User: The target is GrdX, a protein from Synergistota, possibly just one domain of it, and the binder is a nanobody.

Target sequence: MKNILVVTNNPLAFEKYENSRKVEGSPVEVVEEASRMMLEGYSLLGSPLPPNGRLMKNPYRSIALVEEKGQSKSGRDLLLLENARQSLGETPFLSSEGGRGKDLAFMDLELLETSLGHR

Starting nanobody: DVQLVESGGGVVQPGGSLRLSCVASGYTVDLDLMGWYRQAPGKEREKVAHIVGATSTSYADSAKGRFTISRDESKNTVYLQMNSLRPEDTAAYYCRAYSLDVNAAYWGQGTLVTVSS

In silico complex, binder last:
């Protein structure tokens, strides 16, 4: 398995994954950081968007990347990331205040781990 | 307002199996995270299993390989299949749900599981 880098604004994902990059801000900022990592030879491992539109409102997002030299993947990954940035930029994210952040962070982490096949 | 009702608890011998059910009723909101927690006498409540959507599952280490969470989204029902039960699984089991629509969690009243010879 190649090195996996997790780009995330989710404190639970950042705590769990040693090879992770913490992003401050919304899921938009997470996608923007993942896009920058494409320039450093990373590829997407899975979709930058959640599996359904209900989960789009989650203020936490985690994106898994793989360190590799896959030239044919870069253009498609960048298109996927730009489409995700546009969709998320139109999203009124839910508040994580009042103790709600734990459930929201938990949902994001579980989706990340499912995409990694990691248990 | 959402009501969660657990069922399927009972007394079982070690090595036995039980299937817990949790049915959501009341106001219809989408339940985006559902799960099971348990609390043994004198202990803090702990996570057992979660499911996000229909297929994204997570388990406590004590449950892995023995318990399976599943969901029927068309009926707002979540299940916990518990196999190879041990005395240390004795606890009150609680259903918990979270809705993105209201950004809030709901708890059931619990169902008792007793594993003893």
């Amino acid at each position: 398995m190649k090195n996996i880098l997790v780009v995330t604004n989710n404190p639970l994902a950042f705590e769990k994954y040693e090879n992770s990059r913490k992003v401050e801000g919304s899921p938009v900022e997470v996608v923007e950081e993942a896009s920058r990592m494409m320039l450093e030879g990373y590829s997407l491992l899975g979709s930058p968007l959640p599996p359904n539109g209900r989960l789009m409102k989650n203020p936490y997002r985690s994106i898994a990347l793989v360190e590799e030299k896959g030239q044919s993947k870069s253009g498609r990954d960048l298109l996927l990331l730009e489409n995700a940035r546009q969709s998320l930029g139109e999203t009124p994210f839910l508040s994580s205040e009042g103790g709600r952040g734990k459930d929201l962070a938990f949902m994001d982490l579980e989706l990340l781990e499912t995409s990694l096949g990691h248990r | 307002d959402v009501q969660l009702v657990e069922s399927g608890g009972g007394v079982v011998q070690p090595g036995g199996s039980l299937r817990l059910s949790c049915v959501a009723s009341g106001y219809t909101v989408d339940l985006d995270l559902m799960g099971w927690y348990r609390q043994a006498p004198g202990k803090e409540r702990e996570k057992v299993a979660h499911i996000v959507g229909a297929t994204s599952t997570s388990y406590a280490d004590s449950a892995k390989g023995r318990f399976t969470i599943s969901r029927d989204e068309s009926k707002n029902t979540v299940y916990l299949q518990m196999n190879s039960l041990r005395p240390e699984d004795t606890a009150a089991y609680y259903c918990r749900a979270y809705s993105l629509d209201v950004n809030a969690a709901y708890w059931g009243q619990g169902t008792l599981v007793t594993v003893s010879s």

Where is the site?

Expert: It is mostly helical. The target's L55, F106, M107 and L111 offer a hydrophobic surface, bordered by basic R54 and R100 and acidic D103, E110 and E113. All structures here are computed, and each binding change reflects a model's assessment of the interface, with nothing measured. Numbering runs sequentially along each chain, without an antibody scheme.

User: The nanobody's V52, in CDR2, rests against the target's L55, M107, E110 and L111. What does V52->L do?

Expert: The predicted effect is positive, and this mutant becomes the current lead. L52 touches only M107 and L111, and the nanobody's K47 and H50 let go of the target's E110. Leucine may suit the hydrophobic patch better, but the contacts alone don't explain the gain.

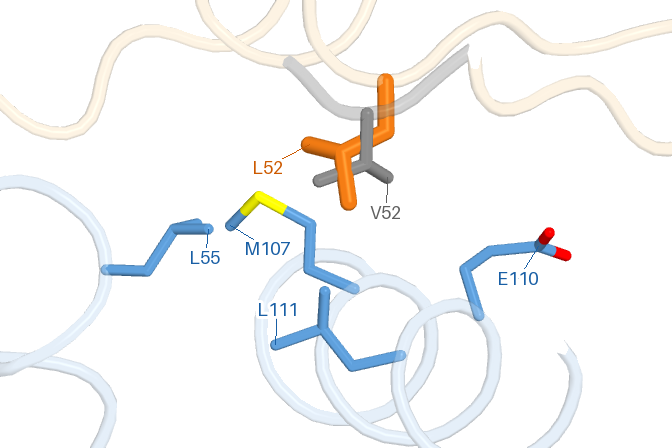
V52->L beside the target's L55, M107, E110 and L111, with the old side chain gray, the new orange and target residues blue. Throughout, dashed lines are the polar contacts of just the one model drawn; the text follows the consensus of the predictions, so the two can differ.

User: A105 in CDR3 only grazes the target's D103. What about A105->K?

Expert: The predicted effect is strongly negative, and the model finds no reliable binding arrangement. Lysine could in principle pair with D103, but it may be too long here or be repelled by the target's nearby R100.

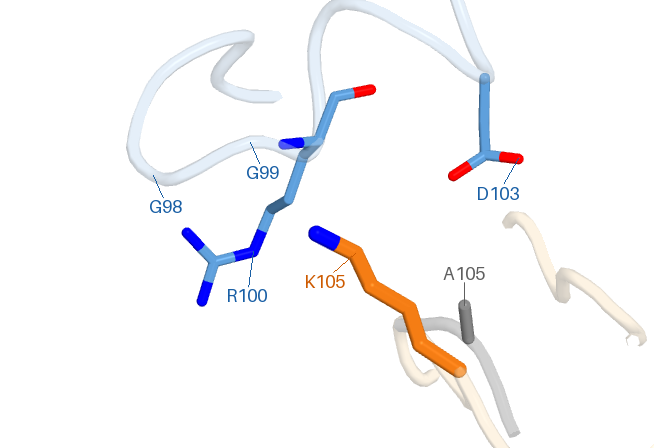
A105->K, overlaid on the earlier pose, near the target's R100 and D103.

User: S58 in CDR2 hydrogen-bonds to the target's E110. How does S58->T fare?

Expert: Its predicted effect is essentially neutral, so serine stays. Threonine keeps the hydroxyl and the bond, and its added packing against E110 seems to matter little.

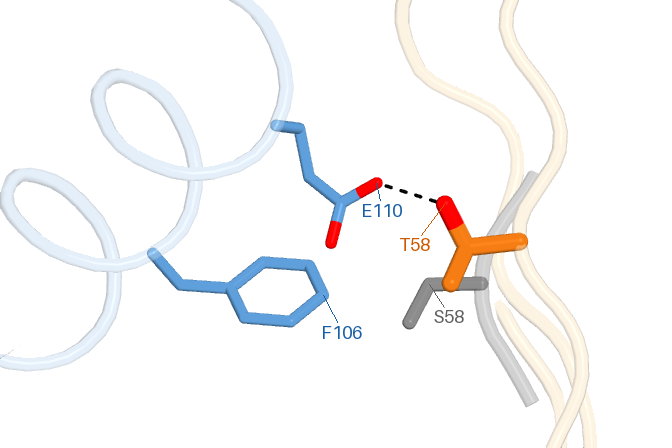
S58->T with the target's F106 and E110.

User: H50 in CDR2 leans on the target's F106, and R96 in CDR3 forms a salt bridge with its D103. What if H50->I and R96->Y come together?

Expert: The pair has a large negative predicted effect, leaving no trustworthy pose. Losing histidine's ring or arginine's charge could be responsible, and the two can't be separated.

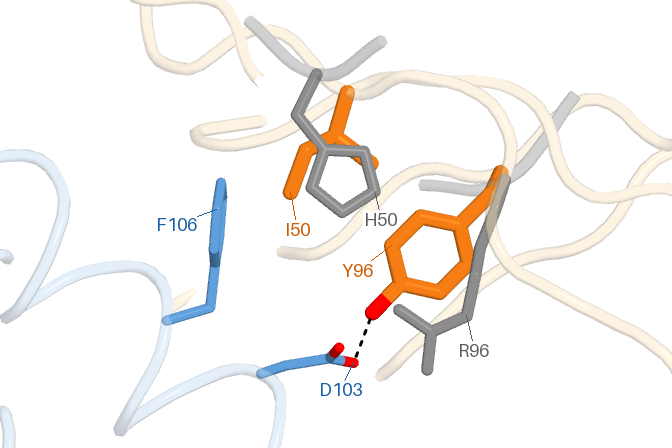
H50->I and R96->Y with the target's D103 and F106.

User: Y98 in CDR3 lies against the target's D103, L104 and M107. And Y98->W?

Expert: Here the predicted effect is negative. W98 trades L104 for F106, and the nanobody shifts. Its K47 and H50 regain E110, but its L52 leaves M107, R96 leaves D103 and N103 leaves L94. The larger ring probably displaces its neighbors.

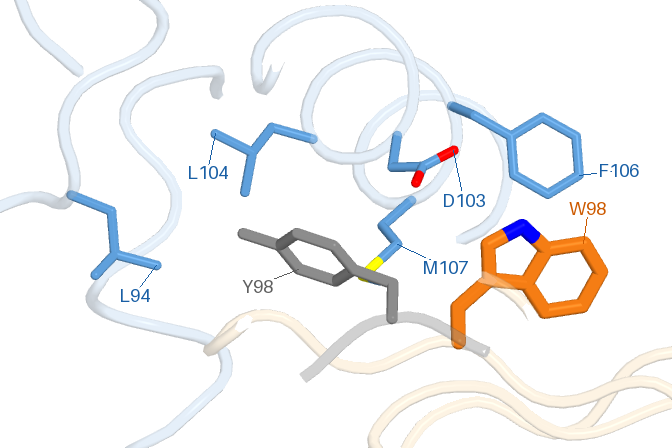
Y98->W among the target's D103, L104, F106 and M107.

User: Suppose Y98->F, at that same position, comes with D101->P in CDR3, where aspartate forms a salt bridge with the target's R54.

Expert: No convincing complex emerges, and the predicted effect is sharply negative. A hydroxyl and a charge disappear together while proline constrains the loop, so any of these might be the cause.

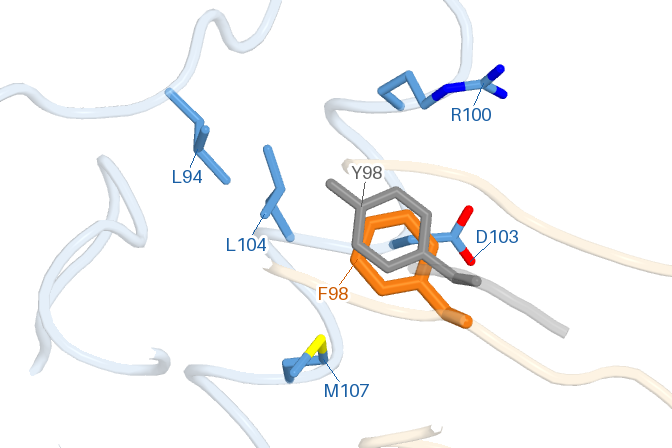
Y98->F with the target's D103, L104 and M107.

User: The nanobody's N103, in CDR3, touches the target's L94 and R100 and makes backbone-involving hydrogen bonds with its S95 and R100. What about N103->L with S58->T, where serine still bonds to E110?

Expert: Together they have a positive predicted effect, and both enter the current lead. In a shifted pose, L103 packs against R100 alone and T58 moves to the target's E113 and T114. The nanobody's K47 and H50 recover E110, while its H50 loses F106, L52 loses M107 and R96 loses D103. Since S58->T alone was neutral, leucine against arginine's hydrocarbon stem may be what helps, though the substitutions could depend on each other.

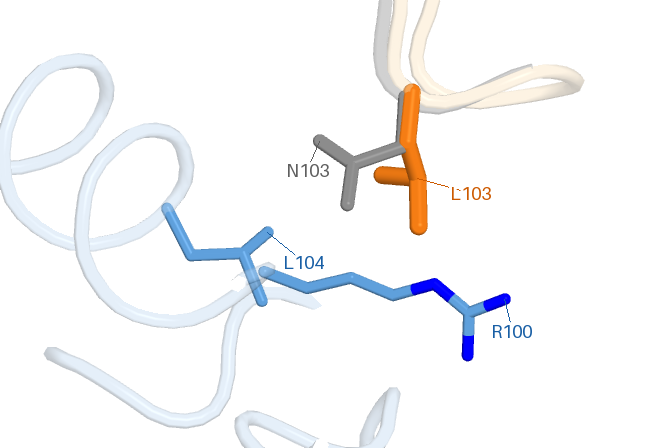
N103->L by the target's R100 and L104, with the old binder overlaid on the new pose.

User: In CDR1, D30 packs and forms a salt bridge with the target's R54, while L33 touches its M107 and E110. What comes of D30->T with L33->M?

Expert: The predicted effect is positive, making this mutant the current lead. T30 still touches R54, without the salt bridge, and M33 adds F106 to leucine's contacts. The nanobody's H50 also regains F106 as R96 leaves it, and its L100 picks up R54. Flexible methionine plausibly fits the hydrophobic surface better, but neither substitution is tested alone.

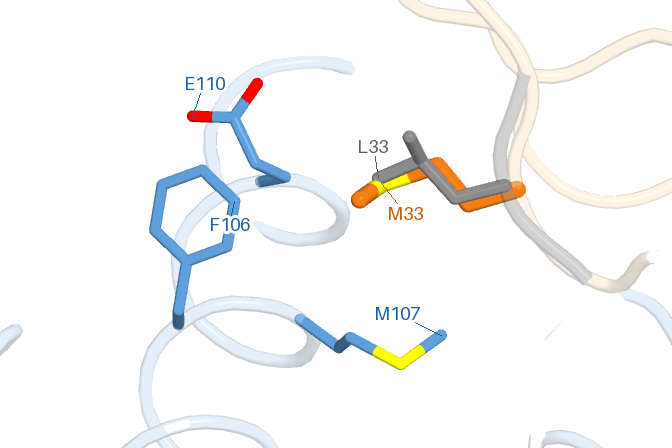
L33->M against the target's F106, M107 and E110.

User: D32 in CDR1 also forms a salt bridge with the target's R54, and M33 now covers its F106, M107 and E110. How about D32->Q with M33->H?

Expert: That gives a strongly negative predicted effect and no dependable pose. Glutamine lacks the charge to pair with R54, and histidine brings a rigid, polar ring to a greasy patch. Either could hurt.

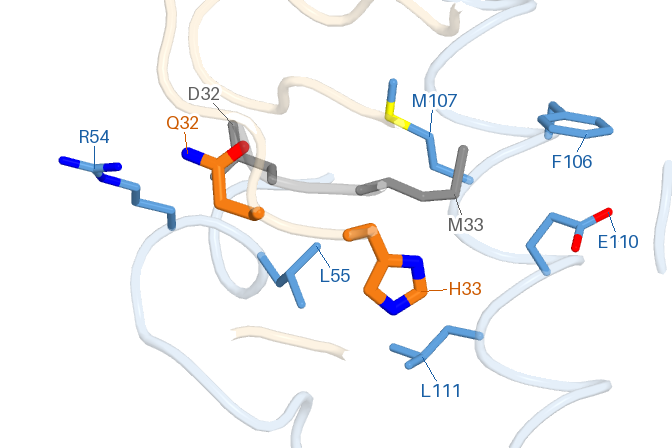
D32->Q and M33->H near the target's R54, F106, M107 and E110.

User: What if D32->F replaces that aspartate, alongside L52->W, where leucine now touches the target's L55, E110 and L111?

Expert: The predicted effect is heavily negative, and the model cannot settle on a placement. The charge pairing with R54 is again impossible, and tryptophan may also crowd the helix.

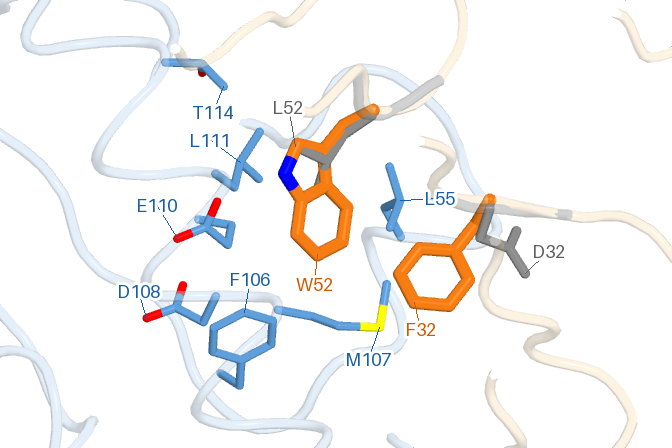
D32->F and L52->W, overlaid on the earlier pose, with the target's L55, M107, E110 and L111.

User: Back at the two CDR1 positions facing the target's R54 and its F106 and M107, what do D32->H and M33->V give?

Expert: They have a large negative predicted effect, without a credible pose. Histidine cannot supply the negative charge, and valine may be too short to reach F106.

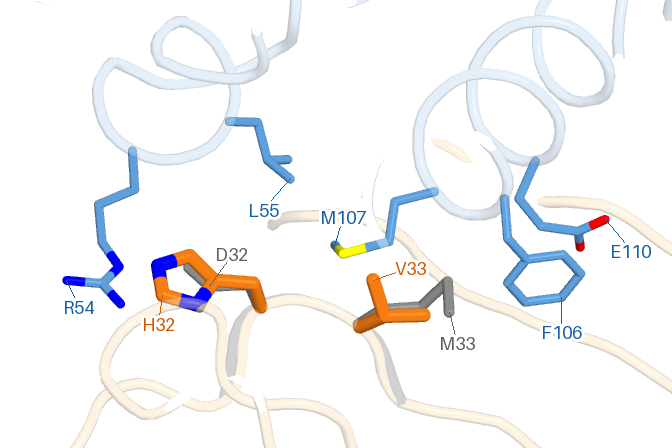
D32->H and M33->V, overlaid on the earlier pose, near the target's R54, F106 and M107.

User: The nanobody's T30 touches the target's R54, and its T58 touches E113 and T114. What about T30->S with T58->D?

Expert: For this mutant the predicted effect is steeply negative, and its placement is uncertain. Aspartate would face the target's acidic E110 and E113, so repulsion is plausible, though the methyl group lost at position 30 could also matter.

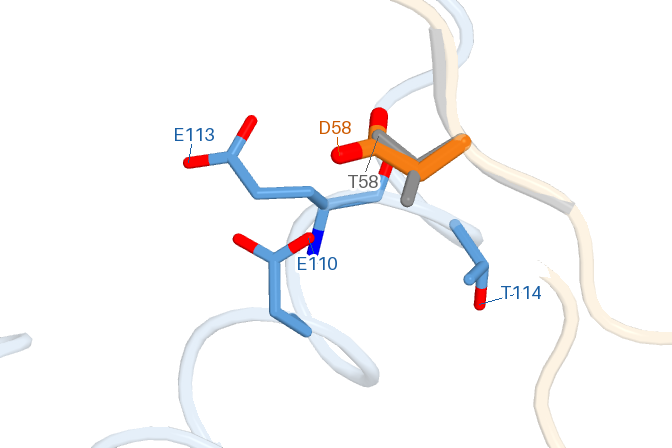
T58->D, overlaid on the earlier pose, by the target's E110, E113 and T114.

User: And D32->V by itself, at the salt bridge to the target's R54?

Expert: Even alone, its predicted effect is strongly negative, with no reliable complex. This isolates position 32 and suggests that aspartate's pairing with R54 is important. Losing it could account for all three double mutants that replace D32, so they say little about their other substitutions.

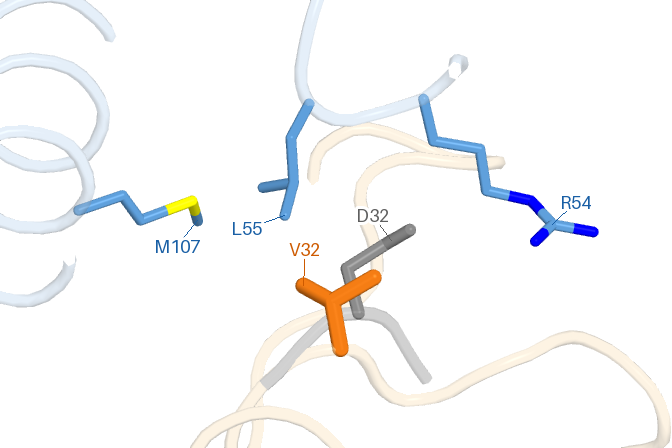
D32->V beside the target's R54, L55 and M107.

User: S56 in CDR2 touches the target's T114, and L100 in CDR3 sits against its R54, L55 and M107. What happens with S56->P and L100->V?

Expert: The predicted effect is negative. P56 makes no lasting target contact, and the shorter V100 misses L55. CDR2 also rearranges its contacts: T57 and T58 hydrogen-bond to the target's E110 in place of H50, L52 swaps E110 for P51, and T58 leaves E113. Either thinner packing or proline's stiffness could explain the decline.

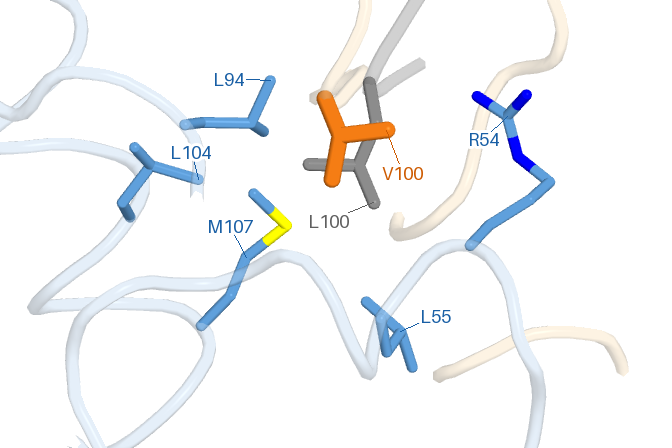
L100->V with the target's R54, L55 and M107.

User: With the nanobody's S56 on the target's T114, and T58 on E113 and T114, how do S56->Q and T58->H fare?

Expert: Their predicted effect is severely negative, and no clear pose results. Both side chains grow, perhaps beyond the room available beside the helix.

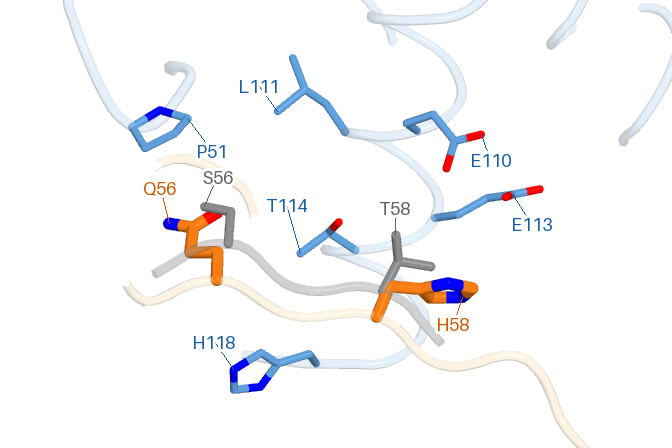
S56->Q and T58->H near the target's E110, E113, T114 and H118.

User: What about T30->S, at the contact with the target's R54, with L52->G, at the contact with its L55, E110 and L111?

Expert: The model loses confidence in the complex, and the predicted effect is strongly negative. Glycine removes all side-chain packing at position 52, a likely cause, but T30->S appears only in pairs and may contribute.

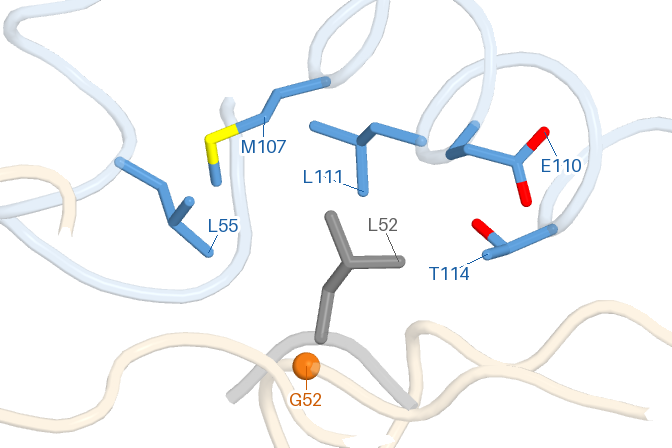
L52->G, overlaid on the earlier pose, with the target's L55, E110 and L111.

User: Which design is best overall?

Expert: It is the current lead, carrying D30->T, L33->M, V52->L, S58->T and N103->L. Its predicted binding is far better than the starting nanobody's, although confidence in the modelled interface is only moderate.

Final sequence: DVQLVESGGGVVQPGGSLRLSCVASGYTVTLDMMGWYRQAPGKEREKVAHILGATSTTYADSAKGRFTISRDESKNTVYLQMNSLRPEDTAAYYCRAYSLDVLAAYWGQGTLVTVSS

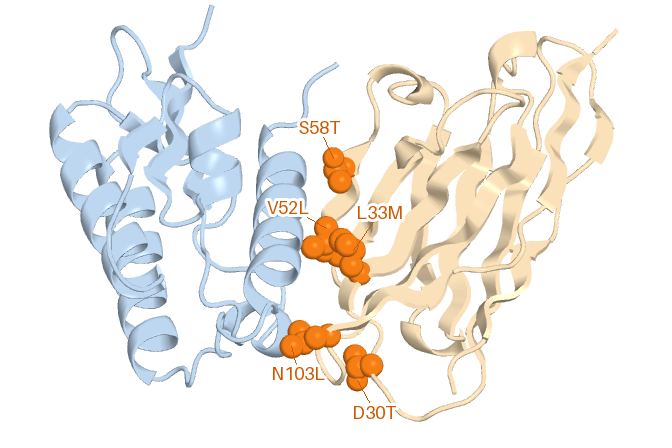
The final complex, with the target pale blue, the nanobody pale orange and side chains that differ from the start as orange spheres.

User: So what does this target want from a binder?

Expert: The predictions favor a hydrophobic center with complementary charges around it. Medium-sized nonpolar side chains, the nanobody's M33, L52 and L100, cover the target's L55, F106, M107 and L111. At binder position 98, tyrosine packs on M107, hydrogen-bonds to D103 and is preferred to tryptophan.

The target's R54 pairs with the nanobody's D32 and D101. The evidence is clearest for keeping D32, while position 30 can do without its charge. The target's E110 is met by the nanobody's K47 and H50. At the edges, the favored design places small S56 and T58 against the target's T114, L103 against its R100, and framework K64 against its H118 and R119.

The predictions argue against replacing the nanobody's D32 or putting lysine at its position 105. With less certainty, because these substitutions come in pairs, they also discourage shrinking the hydrophobic side chains, adding bulk or negative charge along CDR2, and putting proline at binder positions 56 or 101.